# Reading a minibinder interface on a molybdopterin oxidoreductase

The surface this binder covers has three parts: a strand with exposed backbone, a loop that follows it, and a neighboring helix with a hydrophobic face. It belongs to a molybdopterin oxidoreductase from unclassified Candidatus Aminicenantes, and the sequence may represent just one domain. All structures and binding effects described here are computed, and none has been measured.

Target sequence: MSDRPVLDRLTCVLCPVGCELDVRKDEAGELDVRGNQCDKGVPFAVEEILHPKRNLATSVPVQGTAATMVSVRLSGPVPREMIFPVLAEIARLRPEAPVSRGQVLIGDVLGTGVDVIATRTVPLISRGRSGFRGAGCGGRGRRARGI

Starting minibinder, 65 residues: MRRVFRAAYRLMRKGYMPLTIKDILVRRFGLKDYEKAILMAYLNMEDPENRETLKYVMKDYDNYN

A model of the two together, with the target as the first chain:
């Protein structure tokens, strides 16, 4: 009777086989894991149920350049219960351009030992280009219309 | 959050820029800070890591609220 309800289903990520694991409680209240093809699938599923961890990625606005955002991610996983508090901290970020790929935007976020890092470079780019001299002293950039 | 994403999709189809969409929807729906970050992930979901984050976060969001 206690075998019927599956508490959770997981994909084991320890090797390329990718076993689909079913986790349920037995009559003693212990976790019963099925579907693993090797010894490591059971402790993997138990750890995931008891101490789930998550990585995350999102984006934040960048100041000092035209309406742009930079992707960010965690340097490693955090406890599942920390995901929404961490997302709230990320939501407050407003880095100034330039932003370098790999730049730490929040160190040790909320005491997790994990950093929030930028995954893209956002340069401080001026619209003008070298070798394009039109706009200068004469405003001649639009004199071509003449009238 | 599903209503927020639907509204974001409609604004994207109209050609609004992502940060403009964020500002509109934060105000329209009164988004909490963590919901703003979820919306930002949606607005950049062509990034595979943002897509994976959305899959897990939305499952947990229903339980968190």
């Amino acid at each position: 009777m206690s075998d019927r309800p599956v508490l959770d289903r997981l994909t084991c990520v320890l090797c390329p086989v990718g076993c689909e694991l079913d986790v349920r409680k037995d009559e003693a209240g212990e976790l019963d894991v099925r579907g693993n093809q090797c010894d490591k699938g059971v402790p993997f599923a138990v750890e995931e149920i008891l101490h789930p961890k998550r990585n995350l990625a999102t984006s934040v606005p960048v100041q000092g350049t035209a309406a742009t955002m930079v992707s960010v991610r965690l340097s490693g996983p955090v406890p599942r219960e920390m995901i929404f508090p961490v997302l709230a901290e990320i939501a407050r970020l407003r880095p100034e351009a330039p932003v370098s790929r790999g730049q730490v935007l929040i160190g040790d976020v909320l005491g997790t030992g994990v950093d929030v890092i930028a995954t893209r470079t956002v340069p401080l780019i001026s619209r003008g280009r070298s070798g394009f001299r039109g706009a200068g002293c004469g405003g001649r950039g639009r004199r071509a219309r003449g009238i | 959050m599903r209503r927020v994403f639907r509204a974001a999709y409609r604004l994207m189809r109209k050609g609004y820029m992502p940060l403009t969409i964020k500002d509109i929807l934060v105000r329209r729906f009164g988004l909490k800070d963590y919901e703003k970050a979820i919306l930002m992930a949606y607005l950049n979901m062509e990034d595979p890591e943002n897509r994976e984050t959305l899959k897990y976060v939305m499952k947990d969001y229903d339980n968190y609220n």

The binder's second helix meets the target around P61 and A67–M69. Its third and fourth helices cover the target's A57–P61 strand and the helical face carrying F84 and L87. Each mutant is compared with the reference, meaning the best design so far.

## N50P

Binder N50, in the fourth helix, hydrogen bonds to the backbone of target T58. Does N50P gain or lose predicted affinity?

It loses a great deal, and no reliable bound pose emerges. Proline cannot donate a hydrogen bond and restricts the helix backbone, either of which could explain the loss.

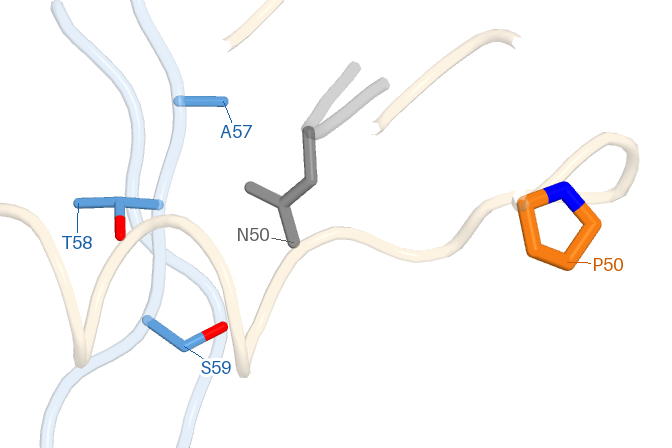
N50P overlaid on the reference pose near target A57, T58 and S59, with the old side chain gray, the new one orange and target residues blue. Only one of the repeated predictions is pictured each time, with dashes for its possible hydrogen bonds; the text counts only contacts that most of the models share.

## L19N

Binder L19, in the second helix, rests against target P61, A67 and T68. Does L19N raise, lower or preserve predicted binding?

It raises it. N19 still touches P61, packs against A66 and hydrogen bonds to the backbones of T65 and T68, while its own backbone bonds to that of A66. The target loop seems to reward an amide that can pair with its exposed backbone, which leucine's side chain cannot do. This mutant becomes the reference.

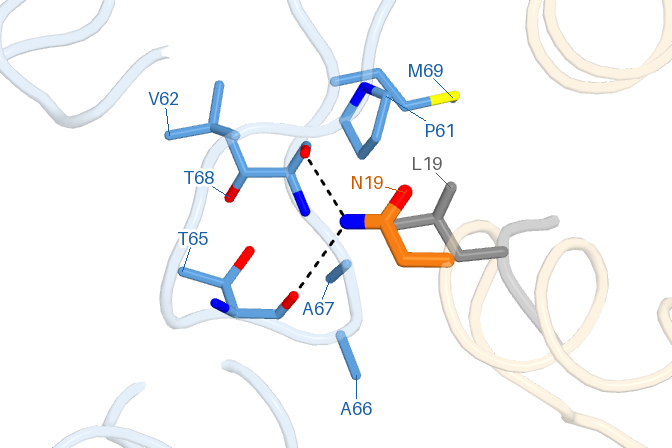
L19N with target P61 and the T65–M69 stretch.

## P18I

Next door, binder P18 lies against target A67 and M69. Is P18I worth synthesizing for tighter binding?

No, it is predicted to bind worse. I18 keeps M69 but gives up A67, and binder N19 loses touch with target P61. Proline's compact ring may help position the start of this helix against the loop.

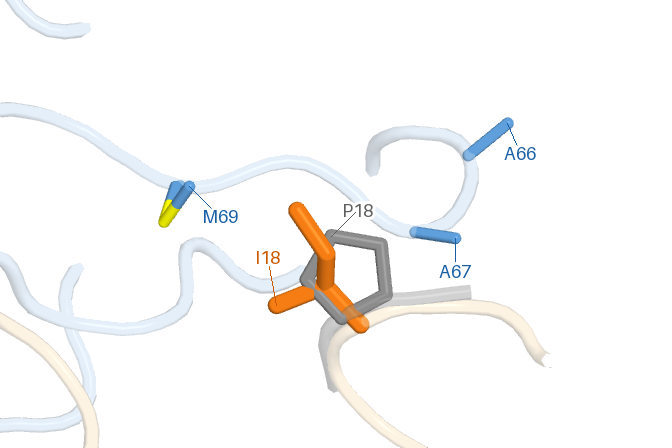
P18I beside target A66, A67 and M69.

## E49V

Binder E49, in the fourth helix, only grazes target A57 and R73. Does E49V gain or lose affinity in the model?

It loses affinity. Valine finds target N55 and L56, but the binder shifts, and its P18 and N19 lose their contacts with target M69 and P61, respectively. Glutamate's charge may help hold the original placement, perhaps through attraction to R73.

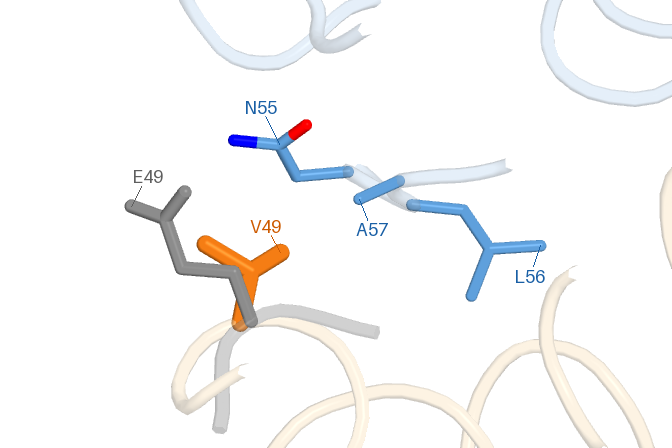
E49V near target N55, L56 and A57, with the old binder overlaid on the new pose.

## K36Y

Binder K36, in the third helix, packs against target A91 and sits near the similarly charged R94. What does K36Y do to predicted binding?

It lowers it. The tyrosine only brushes target P61, M69 and A91. The pose moves, and although binder N19 gains a hydrogen bond to target Q63, it loses the one to T68, while binder M40 leaves target V60 and P61. Any relief of charge repulsion seems outweighed by a poor fit for the ring.

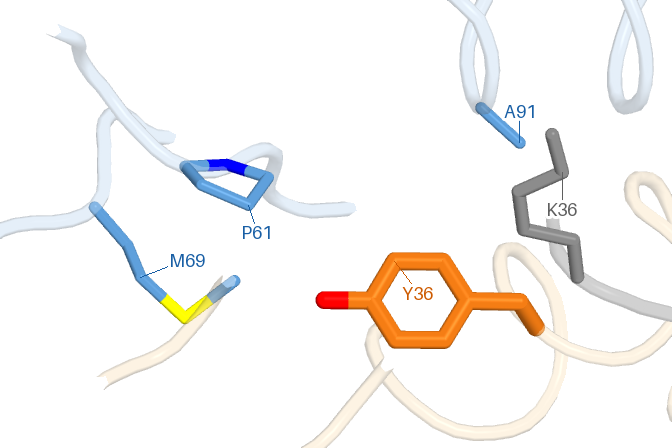
K36Y near target P61, M69 and A91, with the old binder overlaid on the new pose.

## D60F

In the reference, binder D60 lies against target F84 from the fourth helix. Would D60F be worth making for a tighter complex?

No, its predicted binding is far worse. F60 also touches F84, but the binder shifts and several contacts around its second helix disappear. An aromatic pair sounds attractive, yet this spot may suit a small acid better: in the starting design, D60 forms a salt bridge with target R80.

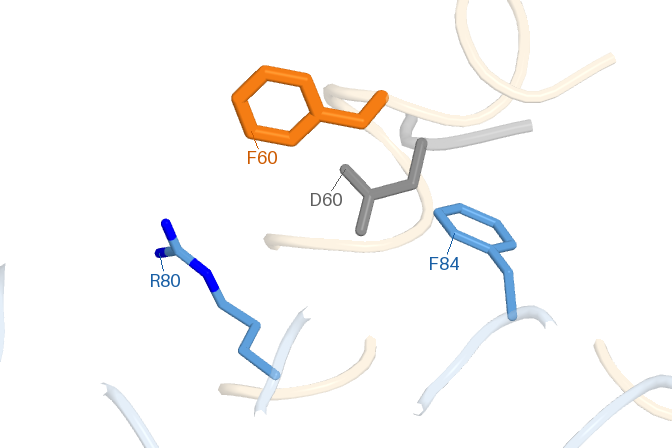
D60F with target R80 and F84.

## T20V

Binder T20, in the second helix, makes only glancing contact with target A66. Is T20V expected to gain or lose affinity?

It loses heavily. V20 has no stable contact with the target, and neighboring N19 loses its packing on target P61. Valine is nearly threonine's shape, so the hydroxyl may matter to local structure, but the contacts do not explain so large a drop.

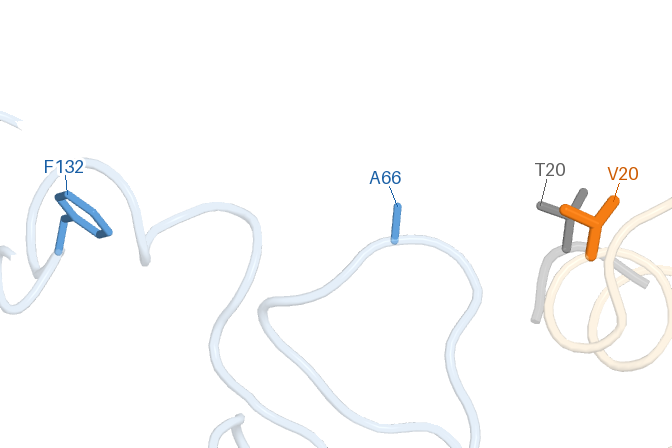
T20V with target A66 and F132.

## E49Q

Back at binder E49, with its light touch on target A57 and R73, the change is now from acid to amide. Does E49Q raise, lower or preserve computed binding?

It lowers it sharply, leaving no dependable pose. Glutamine keeps the size, and like valine it removes the charge. That points to a role for the negative charge, though the sparse contacts cannot establish one.

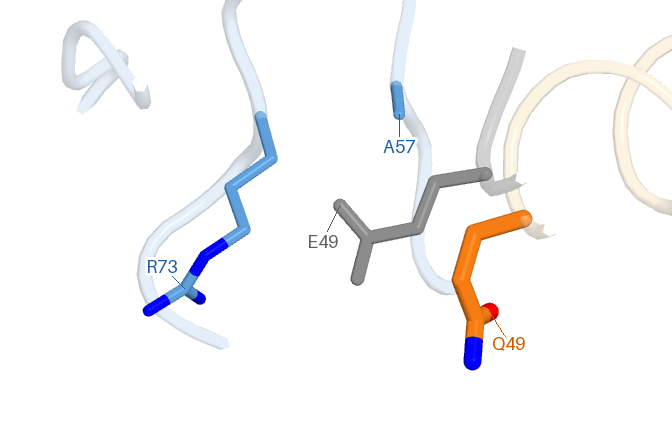
E49Q overlaid on the reference pose near target A57 and R73.

## Y34I

Binder Y34, in the third helix, covers target F84, L87 and A88. Is Y34I a good candidate for tighter binding?

No, it is predicted to be much weaker. Isoleucine reaches the same three residues, but the pose shifts and binder M17, P18 and N19 all lose contacts. The broad ring probably sets a spacing against the target helix that a shorter, branched side chain cannot reproduce.

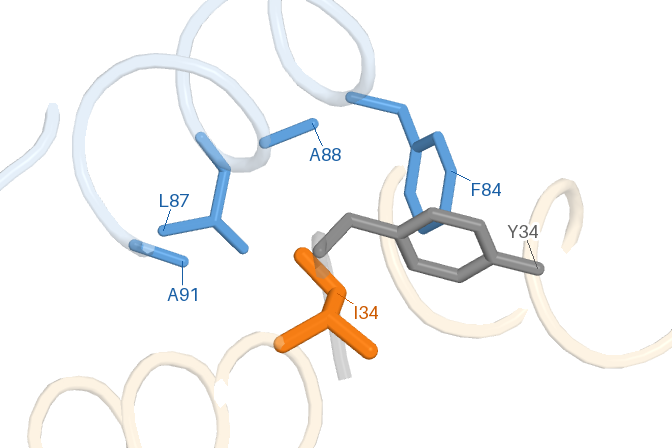
Y34I against target F84, L87, A88 and A91.

## N44Y

Binder N44, in the third helix, hydrogen bonds to target S59 and packs against S59 and M69. Does N44Y gain or lose modelled affinity?

The loss is large, and the model cannot place the binder with confidence. Tyrosine is probably too bulky for this spot, and its hydroxyl sits too far out to replace the short amide.

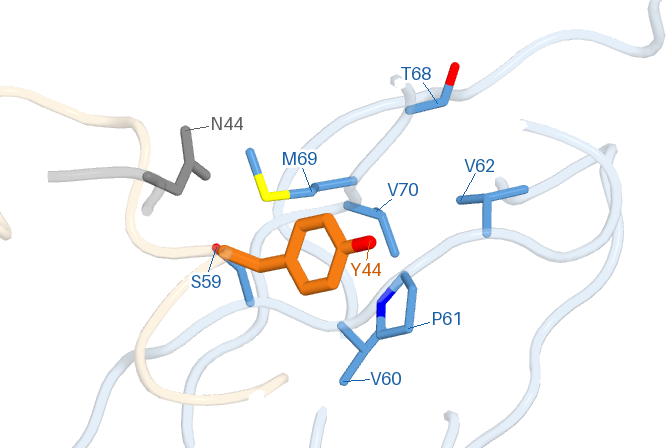
N44Y overlaid on the reference pose near target S59–V62 and T68–V70.

## K36F

Binder K36, touching target A91 near R94, now becomes phenylalanine. Does K36F raise, lower or preserve predicted binding?

It lowers it substantially. F36 hardly reaches A91 and the pose shifts. As with tyrosine, binder N19 loses its bond to target T68, and binder M40 loses target V60 and P61. The shared pattern suggests that a rigid ring fits here less well than flexible lysine.

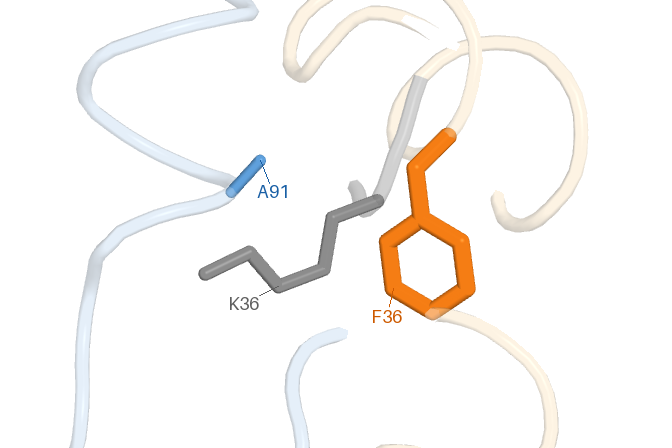
K36F beside target A91.

## D33M

Binder D33, in the third helix, touches target A88 and forms a salt bridge with R92. Is D33M worth synthesizing to improve affinity?

No, the prediction is far worse, with no trustworthy pose. Methionine could offer hydrophobic contact but cannot pair with arginine's charge, so the salt bridge is the likely missing piece.

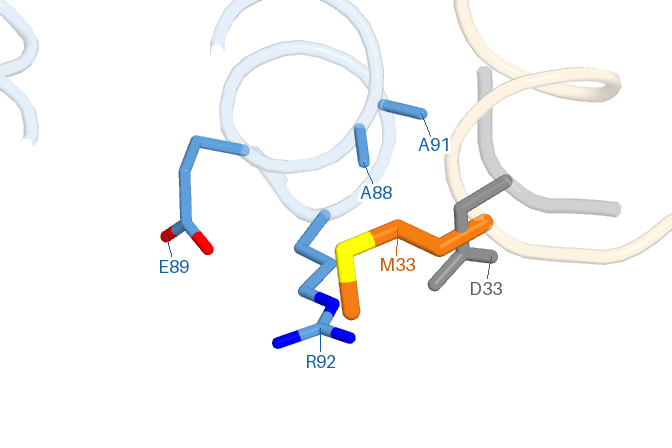
D33M overlaid on the reference pose near target A88, E89, A91 and R92.

## D47F

Binder D47 sits in the loop between the third and fourth helices, just skimming target S71. Does D47F gain or lose predicted affinity?

It loses badly, and no convincing complex forms in the model. So faint a contact does not account for this. Aspartate often stabilizes turns and helix starts, so it may be supporting the binder's own shape.

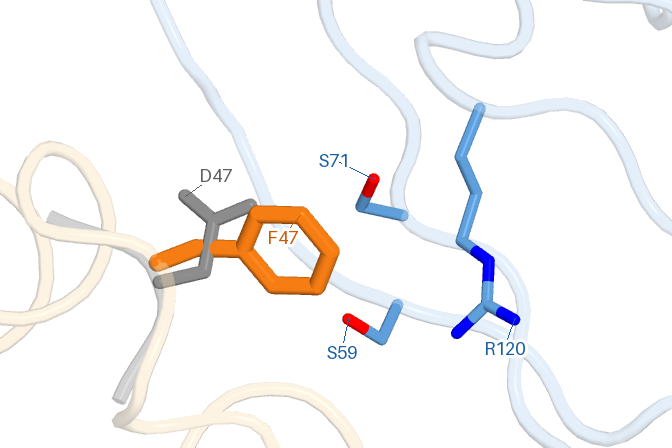
D47F overlaid on the reference pose near target S59, S71 and R120.

## M40L

Binder M40 reaches from the third helix across target S59, V60, P61 and M69. How does M40L affect computed binding?

It lowers it greatly. Leucine retains only S59, and binder N50 loses its hydrogen bonds to the backbones of target T58 and S59. Both side chains are hydrophobic, but methionine's unbranched reach appears necessary to span this patch.

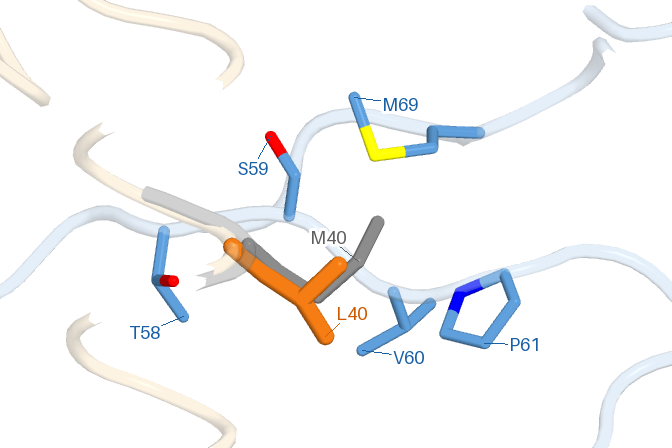
M40L with target T58–P61 and M69.

## N50H

In the reference, binder N50 packs against target T58 and hydrogen bonds to S59 and to the backbones of both residues. Is N50H worth making for tighter binding?

Yes, the prediction says it likely is. H50 gives up the bond to the S59 backbone, keeps the other interactions and adds packing on A57. Binder Y56 also gains contact with target I83. Unlike proline, histidine can still donate a hydrogen bond, and its flat ring probably covers the strand better than asparagine. The reference is now L19N/N50H.

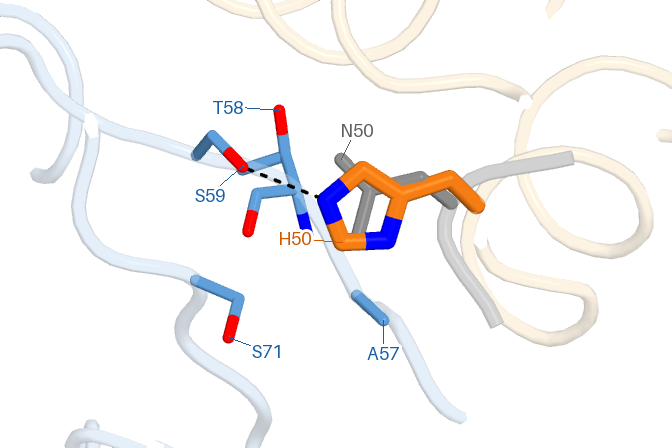
N50H with target A57, T58, S59 and S71.

## A37V

Binder A37, in the third helix, touches target L87 and hydrogen bonds through its backbone to target T58. Does A37V gain or lose affinity in the prediction?

It loses affinity. Valine keeps both interactions and adds packing on target T58, I90 and A91, but binder Y34 loses target A88. The extra contacts may reflect crowding, and valine is also less comfortable in a helix than alanine.

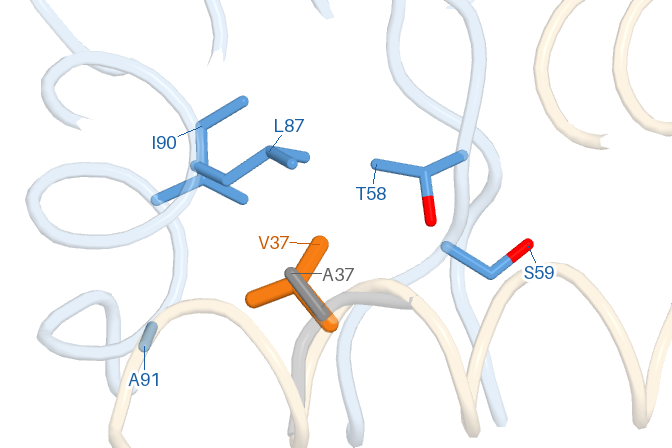
A37V near target T58, S59, L87, I90 and A91, with the old binder overlaid on the new pose.

## K22V

Binder K22, in the second helix, only brushes target P61. Is K22V expected to raise, lower or preserve binding?

It lowers it markedly. V22 just grazes target M69, and binder M17, P18 and N19 each lose a contact, though N19 gains target A67. Valine may disturb the helix that presents these residues, but the contacts leave the size of the loss unexplained.

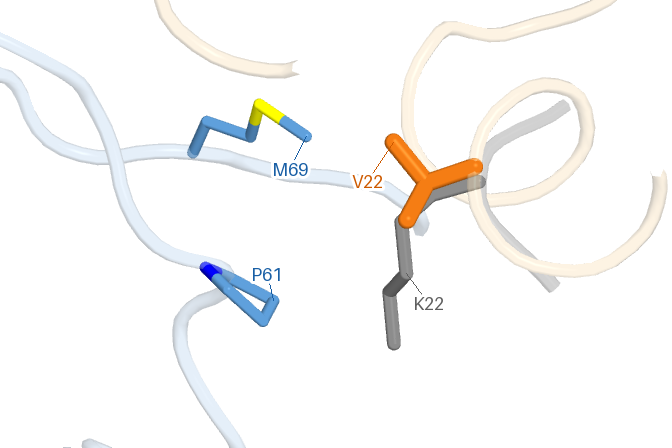
K22V near target P61 and M69.

## What this target wants from a binder

The best design overall is L19N/N50H. It has a confidently modelled interface and is predicted to bind far better than the starting design.

Final sequence: MRRVFRAAYRLMRKGYMPNTIKDILVRRFGLKDYEKAILMAYLNMEDPEHRETLKYVMKDYDNYN

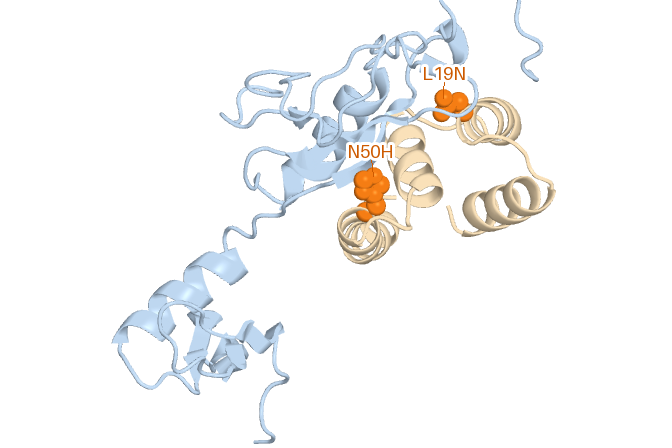
The final complex, with the target pale blue, the binder pale orange and the changed side chains shown as orange spheres.

Along the target's strand and loop, the predictions favor polar side chains that fit closely: asparagine at binder position 19 for the T65–T68 backbone, asparagine at 44 for S59, and histidine at 50 for A57–S59. Beside them, they favor compact P18 and the long, flexible M40, which spans target S59–P61 and M69.

Against the target helix, they favor an aromatic ring at binder position 34 and a small residue at 37. Binder V57, Y61 and Y64 also cover target F84, though no mutant tests them. Acids at binder positions 33 and 60 pair with target R92 and R80 in the final model.

The predictions argue against aromatic rings at binder positions 36, 44, 47 and 60, proline at 50, and removing the charge at 33 or 49. They also favor keeping binder T20, K22 and D47, which are costly to replace despite how little they touch the target.